The target is the archaeal glycosyltransferase AglJ.

Target sequence: MPNDRLLLLPTLNEEAALKALAPEIPPGYDVLVVDGGSTDGTRQVAESLGYQFIRQKFGKGKGCGVRTGMEWFLASDYRLLAMIDADYTNDPRELEGMITALGNGCDIVMGSRDKSLQIKHLGRFSLFINLSTSALTSLAYGQDLPDIQTGYWAFSRKAVETLYPHLKASGFEIEYDTVYNSWREGLRIGYRPVTFRSRLGESKFTVYLRFKQIYYGLTYVYVSLALMLKQRLNGGRKKVK

Starting minibinder: MSEDEKEKKKLEKVLEEFLKEMDEEFSEYYDPEDVEKAKELFREIFELLLEVEFNPDFDEESLEEIEKELKEAVEEFR

The two are predicted to dock like this:
Amino acid sequence: MPNDRLLLLPTLNEEAALKALAPEIPPGYDVLVVDGGSTDGTRQVAESLGYQFIRQKFGKGKGCGVRTGMEWFLASDYRLLAMIDADYTNDPRELEGMITALGNGCDIVMGSRDKSLQIKHLGRFSLFINLSTSALTSLAYGQDLPDIQTGYWAFSRKAVETLYPHLKASGFEIEYDTVYNSWREGLRIGYRPVTFRSRLGESKFTVYLRFKQIYYGLTYVYVSLALMLKQRLNGGRKKVK
Amino acid sequence: MSEDEKEKKKLEKVLEEFLKEMDEEFSEYYDPEDVEKAKELFREIFELLLEVEFNPDFDEESLEEIEKELKEAVEEFR
């Protein structure tokens, strides 16, 4: 019997992480790797593992990979879509908890990454940025959104059908685009605590200058604050279900 | 100047760039008092960032305290 669950891995140069993730993925999932233009052995590893491998559409950036994966999912018969980062930081053994939370009346579940593990693996600066952006977004939408920057998601098929036509983000803002459109369309967002691990394949982290990391973090705060300002001037209006 | 002081100075330039951007993009369309409140909130978040990043005695109790301060600052904007 074919599996009815799809696990989406938006991927760029994650050869080592993909190998390490493979034995941890529970039964019942087919895997779709959406490639952002890898130049390492990512394609070869994905194919040797028997995963579907496609090149992302729409341009460069994680958002284009996510939207490509959603488009592919909608052209299939899978019942639900899970997504994790392909860098080993998410533990796919927690997928069952995500799916259980999805089945408890949520259209979407996001994995709220453990704060102490974020400090341990990303540092206190990254945690503070995540706390700041999550607090601002929670205020703007009038609901608790404890980790808006998580890459760990589960979607019902209906949620993907509802979201996909509205998603426009090319880069990191895909998480904001998803939460905004979920709120706007009246989708029920839940959350579940998840673990968080040190990434494999550290070369991409080590090429970023400290200043660039801080600048991007402040940009995220700025975008969240601009959203909050917009909501304040609209009288705090919330999307009707 | 220490490396921390050099980093703080660079971050202060980035803060001023964002505050200027808020003036240029928002003042034409929004009430000046709301834009000033948003700039004050951004500055408060920035000051908490400096404490988080550069406090040599940072621990889990410090994180809880800063998270509380952050939530209070965000709620005051409401």

All structures and binding outcomes here come from computational prediction rather than measurement.

The p.Val52Ile, p.Glu53Val and p.Val74Ile variant's predicted affinity for the target decreases. In the starting binder, Val52 rests against target Arg124 and Phe128, Glu53 forms a salt bridge with target Arg210, and Val74 meets target Ala135, Leu136 and Leu139. The variant has no reliably modelled position, so lost charge pairing and crowding by the isoleucines are only possible explanations.

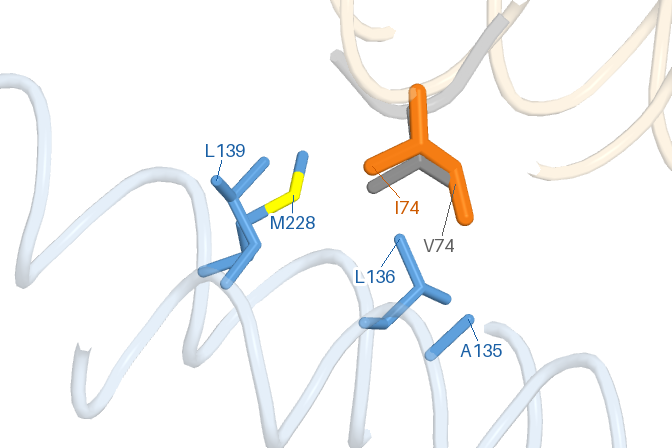
Binder p.Val74Ile is shown with the old side chain gray, the new one orange, and target Ala135, Leu136, Leu139 and Met228 blue. These views use one predicted model apiece and draw its polar contacts as dashes; the text counts only contacts that most of the models share.

As a result of p.Lys10Arg, predicted affinity holds. Both long, positive side chains lie against target Phe211 from the binder's first helix, which may explain their similar behavior. The starting design stays.

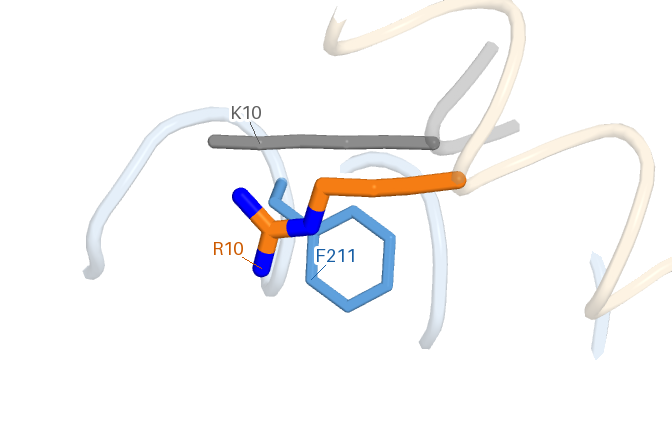
Binder p.Lys10Arg appears beside target Phe211.

Together, p.Asp34Pro, p.Phe42Lys and p.Phe58Arg seem to hurt predicted binding badly, leaving the binder's placement uncertain. Originally, Asp34 pairs with target Arg232, Phe42 nestles among target Val221, Tyr222 and Leu225, and loop residue Phe58 leans on target Arg124. The swaps remove an acid, could bury a charge and may put two arginines together.

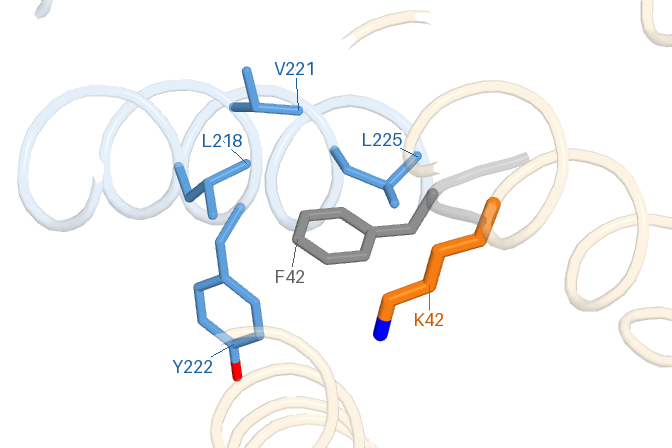
Binder p.Phe42Lys is overlaid on the earlier pose near target Val221, Tyr222 and Leu225.

Here's what p.Lys37Ser, p.Phe42Trp and p.Leu49Pro do to this binder: they sharply lower predicted affinity. No dependable complex emerges. Removing Lys37 might ease repulsion from target Arg232, but tryptophan may overfill position 42. Proline probably distorts the second helix where Leu49 meets target Phe125, Phe128 and Leu218.

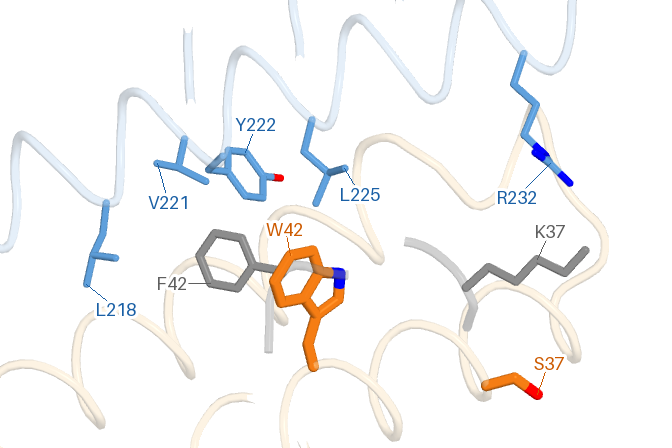
Binder p.Phe42Trp and p.Lys37Ser are overlaid on the earlier pose near target Tyr222, Leu225 and Arg232.

The p.Met22Asn, p.Val52His and p.Phe58Tyr variant's computed affinity falls steeply. Binder Met22 originally touches target Tyr222 and Leu225, while Val52 and Phe58 both meet target Arg124. The new contacts are unresolved, but each swap adds polarity where nonpolar packing may be needed.

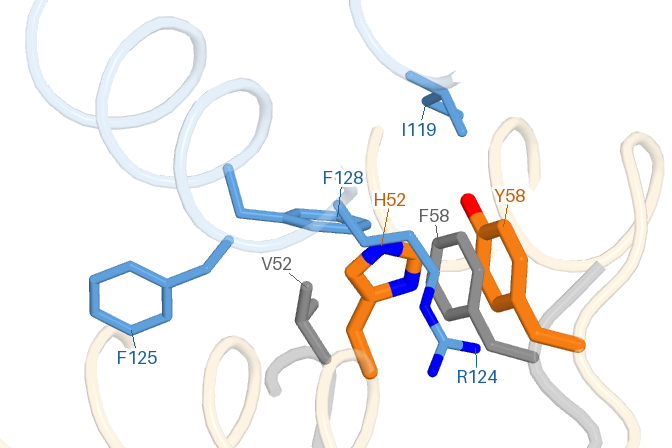
Binder p.Val52His and p.Phe58Tyr appear with target Arg124, Phe125 and Phe128.

As a result of p.Met22Asn, p.Ile45Ser and p.Glu75Ala, expected affinity drops greatly, with no trustworthy binding arrangement. Binder Ile45 spans target Phe128 and Val221, whereas Glu75 has no consistent partner. That makes the two polar replacements the likelier causes, though neither is tested alone.

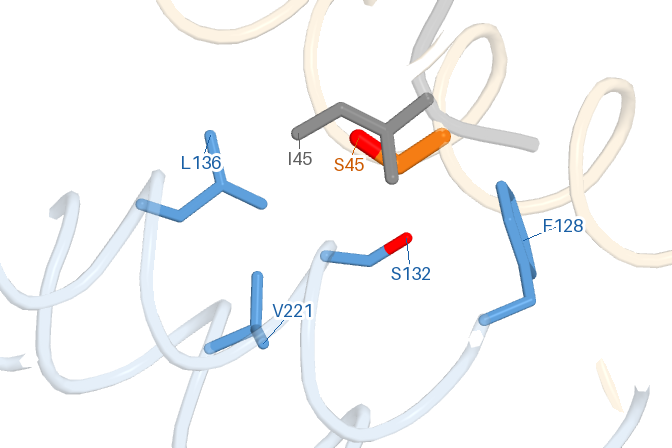
Binder p.Ile45Ser appears among target Phe128, Ser132, Leu136 and Val221.

The p.Leu48Arg, p.Phe58Leu and p.Leu70Ala swaps seem to hurt modelled binding severely. Binder Leu48 normally lies on target Phe128, and Leu70, in the third helix, on target Leu131 and Ser132. The variant cannot be placed reliably, but adding a charge and shrinking two side chains plausibly weakens packing.

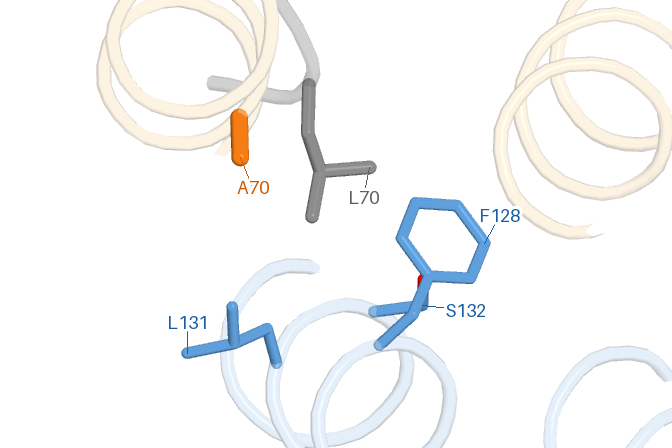
Binder p.Leu70Ala is overlaid on the earlier pose near target Phe128, Leu131 and Ser132.

Here's what p.Leu41Met, p.Leu48Met and p.Leu70Gln do: they lower predicted affinity. The original leucines meet target Leu225, Phe128 and Leu131, respectively. Flexible methionines and a polar glutamine may suit that greasy surface less well, although their positions remain uncertain.

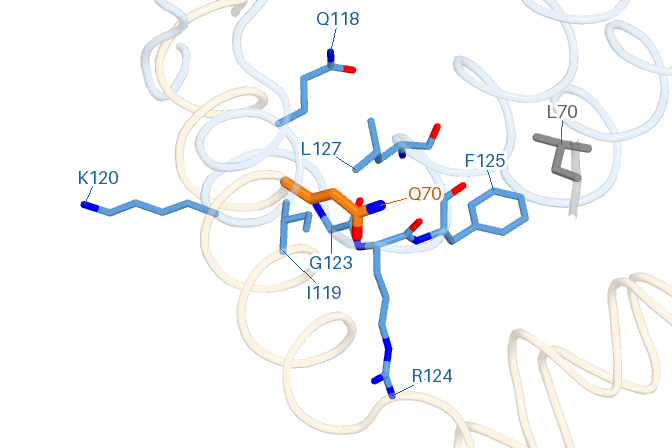
Binder p.Leu70Gln is overlaid on the earlier pose, with target Ile119, Arg124, Phe125 and Leu127 drawn.

The p.Val14Phe, p.Phe58Ala and p.Leu63Ala variant's predicted affinity decreases, and its docking is unclear. Phenylalanine may crowd the site where binder Val14 meets target Phe211 and Tyr215. The alanines probably give up contact with target Arg124 and Ile119.

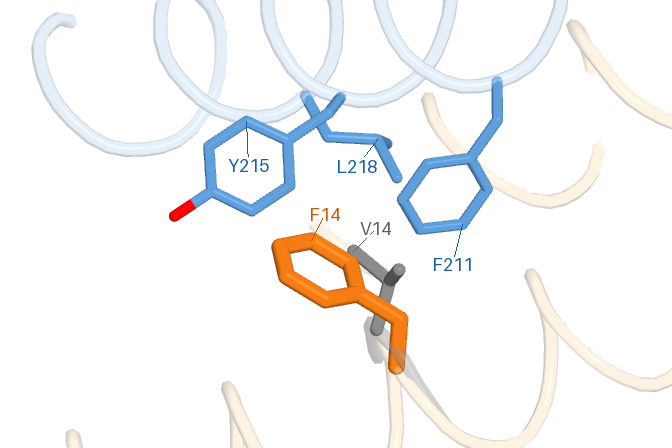
Binder p.Val14Phe is overlaid on the earlier pose near target Phe211, Tyr215 and Leu218.

With p.Phe18Tyr, p.Leu70Phe and p.Phe77Tyr, computed affinity decreases. Binder Phe18 sits among target Tyr215, Leu218, Thr219 and Tyr222, and Phe77 against target Met228 and Arg232. Buried hydroxyls or extra bulk at position 70 could be costly, but there is no firm structure to check.

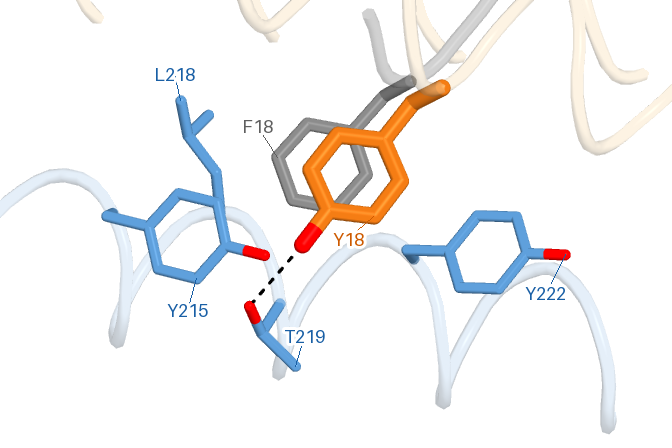
Binder p.Phe18Tyr appears among target Tyr215, Leu218, Thr219 and Tyr222.

Combining p.Leu49Phe, p.Phe58Tyr and p.Phe77Ala seems to hurt predicted binding greatly, and the complex is poorly defined. A ring at binder position 49 might clash with target Phe125 or Phe128, while alanine at 77 probably cannot reach target Met228.

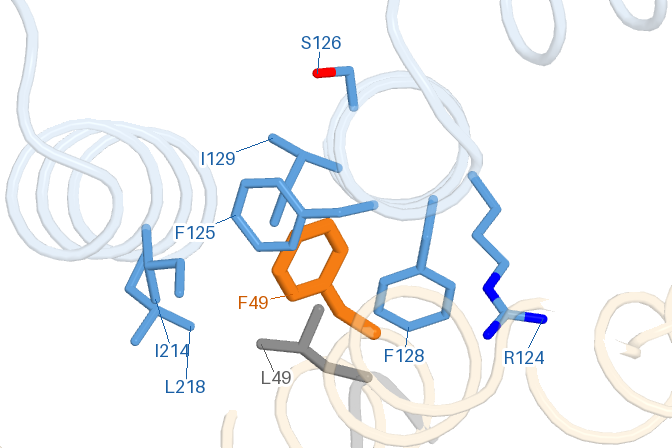
Binder p.Leu49Phe is overlaid on the earlier pose near target Phe125, Phe128 and Leu218.

Here's what p.Leu11Ile, p.Glu53Arg and p.Glu60Asp do: they cut expected affinity sharply. Binder Leu11 originally contacts target Ile214, and Glu60 only grazes target Ser116. Reversing the charge at 53 could turn attraction to target Arg210 into repulsion, though the new geometry is unknown. The starting sequence remains the best design so far.

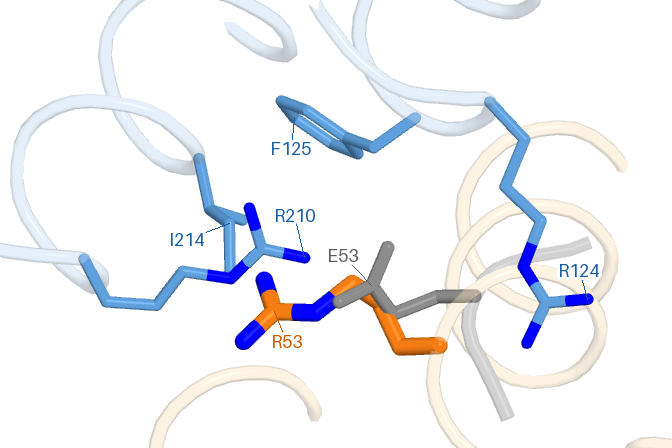
Binder p.Glu53Arg is overlaid on the earlier pose near target Phe125, Arg210 and Ile214.

The p.Met22Phe variant's predicted affinity increases greatly. This first-helix residue keeps its contacts with target Tyr222 and Leu225 and now also reaches target Ala226 and Leu229. A broad, rigid ring probably covers this hydrophobic patch more fully than methionine does. Binder Phe26 trades target Tyr222 for Lys230, and binder Glu7 gains a salt bridge with target Arg210. This becomes the best design so far.

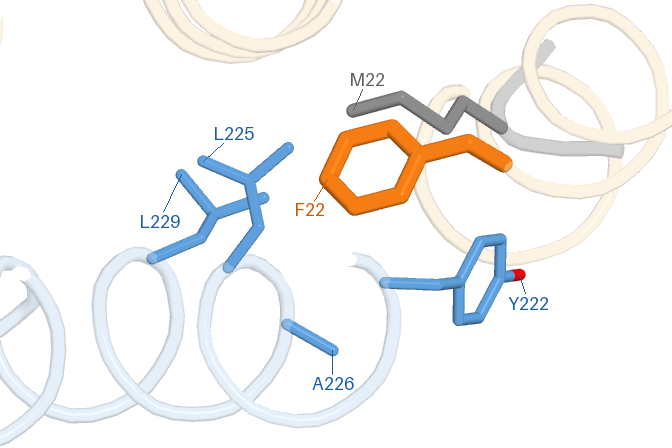
Binder p.Met22Phe appears with target Tyr222, Leu225, Ala226 and Leu229.

When p.Glu21Lys is added, computed affinity holds. Either side chain lies against target Tyr222, suggesting that the carbon stem matters more than the charge. Binder Glu25 gains a salt bridge with target Lys230 without evident benefit, and the swap is not kept.

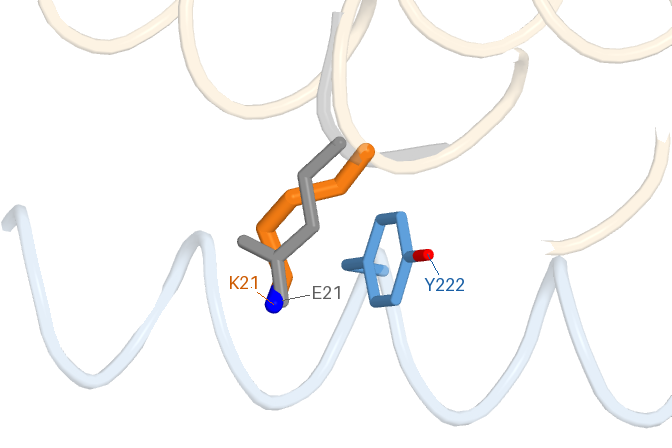
Binder p.Glu21Lys appears beside target Tyr222.

The p.Phe18Ser, p.Ala38Ser and p.Ile66Asn swaps seem to hurt predicted binding severely. Binder Ser18 loses target Tyr215, Leu218 and Thr219 and only brushes Tyr222. Binder Ser38 and Asn66 still meet target Leu225 and Phe128, respectively, but bring polar groups to nonpolar partners. The missing ring is the likeliest cause, though it is not isolated, and all three swaps are dropped.

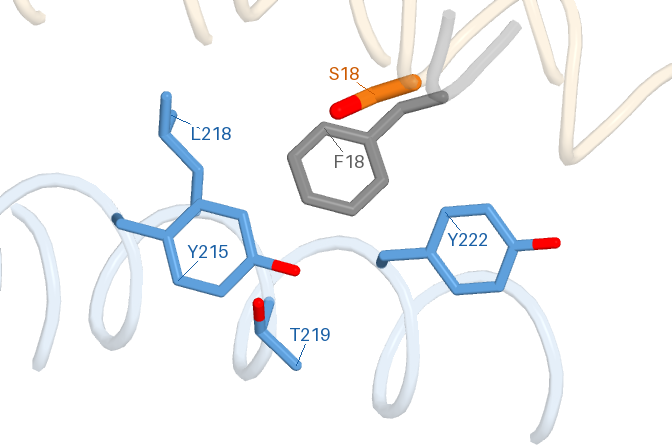
Binder p.Phe18Ser appears with target Tyr215, Leu218, Thr219 and Tyr222.

Here's what p.Glu7Leu, p.Lys10Arg and p.Glu60Asp do: they raise predicted affinity. Binder Leu7 gives up the salt bridge to target Arg210 but still lies against it and adds target Phe211, while binder Asp4 takes over the charge pairing. Binder Arg10 stays on target Phe211, and Asp60 loses a hydrogen bond to target Ser116 and just skims Ile119. Since p.Lys10Arg alone changes little in the starting design, Leu7 is a plausible but unproven source of the gain. All three swaps carry forward.

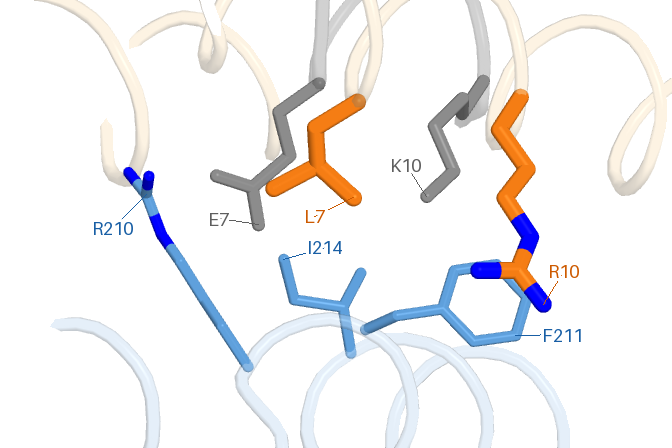
Binder p.Glu7Leu and p.Lys10Arg appear with target Arg210, Phe211 and Ile214.

The p.Lys8Ile, p.Glu21Lys and p.Ile66Val variant's modelled affinity is maintained. Binder position 8 has no lasting target contact either way, Lys21 still meets target Tyr222, and Val66 still reaches target Phe128. Packing appears largely preserved, and the best design so far is unchanged.

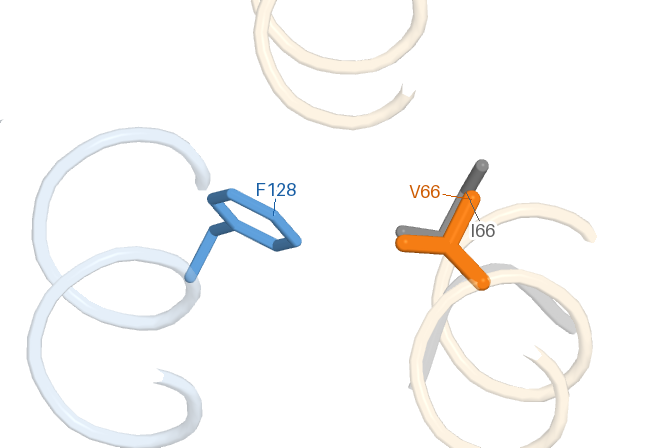
Binder p.Ile66Val appears beside target Phe128.

As a result of p.Leu48Trp, p.Leu49Ala and p.Arg78Lys, predicted affinity increases. Binder Trp48 and Ala49 both retain target Phe128, but Ala49 lets go of target Phe125 and Leu218. Binder Val52 and Glu53 now meet that Phe125, although Val52 loses its backbone hydrogen bond to target Arg124. At the binder's tail, Lys78 keeps target Leu139 and adds a backbone hydrogen bond to target Arg232. A larger residue beside a smaller one may let the second helix settle differently, but the credit belongs to the set, which is kept.

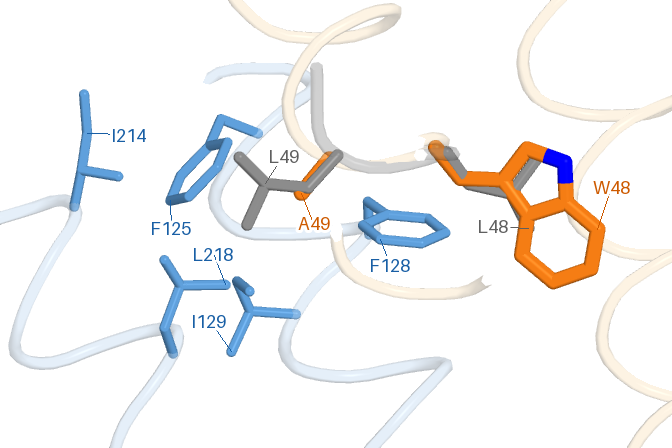
Binder p.Leu49Ala and p.Leu48Trp appear with target Phe125, Phe128 and Leu218.

The best design overall carries p.Glu7Leu, p.Lys10Arg, p.Met22Phe, p.Leu48Trp, p.Leu49Ala, p.Glu60Asp and p.Arg78Lys, and is predicted to bind far better than the start, with a well-defined interface.

Final sequence: MSEDEKLKKRLEKVLEEFLKEFDEEFSEYYDPEDVEKAKELFREIFEWALEVEFNPDFDDESLEEIEKELKEAVEEFK

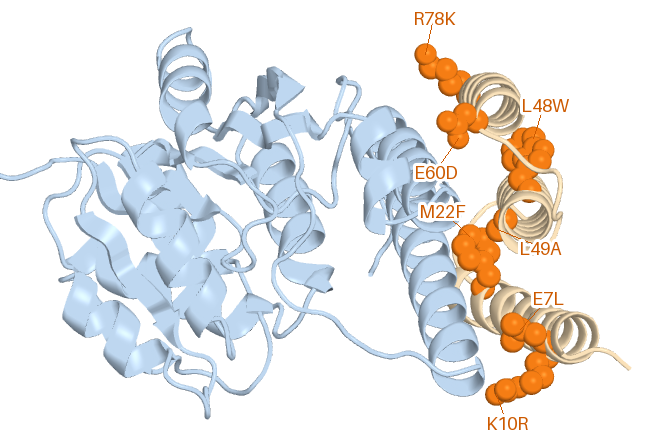
The final complex shows the target pale blue, the binder pale orange and the changed side chains as orange spheres.

The predictions favor a broad hydrophobic face covering two largely helical stretches of the target, Arg124 to Leu139 and Arg210 to Leu233. The clearest preference is for phenylalanine at binder position 22, which joins binder Phe18 and Phe42 around target Tyr222. Aliphatic side chains at binder positions 7, 11 and 14 cover target Phe211. Binder Ile45, Val52, Leu63, Ile66 and the large-and-small pair Trp48 and Ala49 surround target Phe128, while binder Leu70, Val74 and Phe77 extend the nonpolar face.

Around that face, the favored design offers acids to the target's basic residues: binder Asp4 and Glu53 to target Arg210, and binder Glu25, Asp60 and Glu67 to target Lys230, Arg124 and Lys115, respectively. An extra salt bridge does not always improve predicted binding, however.

The warnings are less certain because they come from combined swaps. The predictions disfavor polar or charged replacements in the hydrophobic face, proline within the second helix, a positive charge at binder position 53, and loss of the rings at binder positions 18, 42, 58 and 77.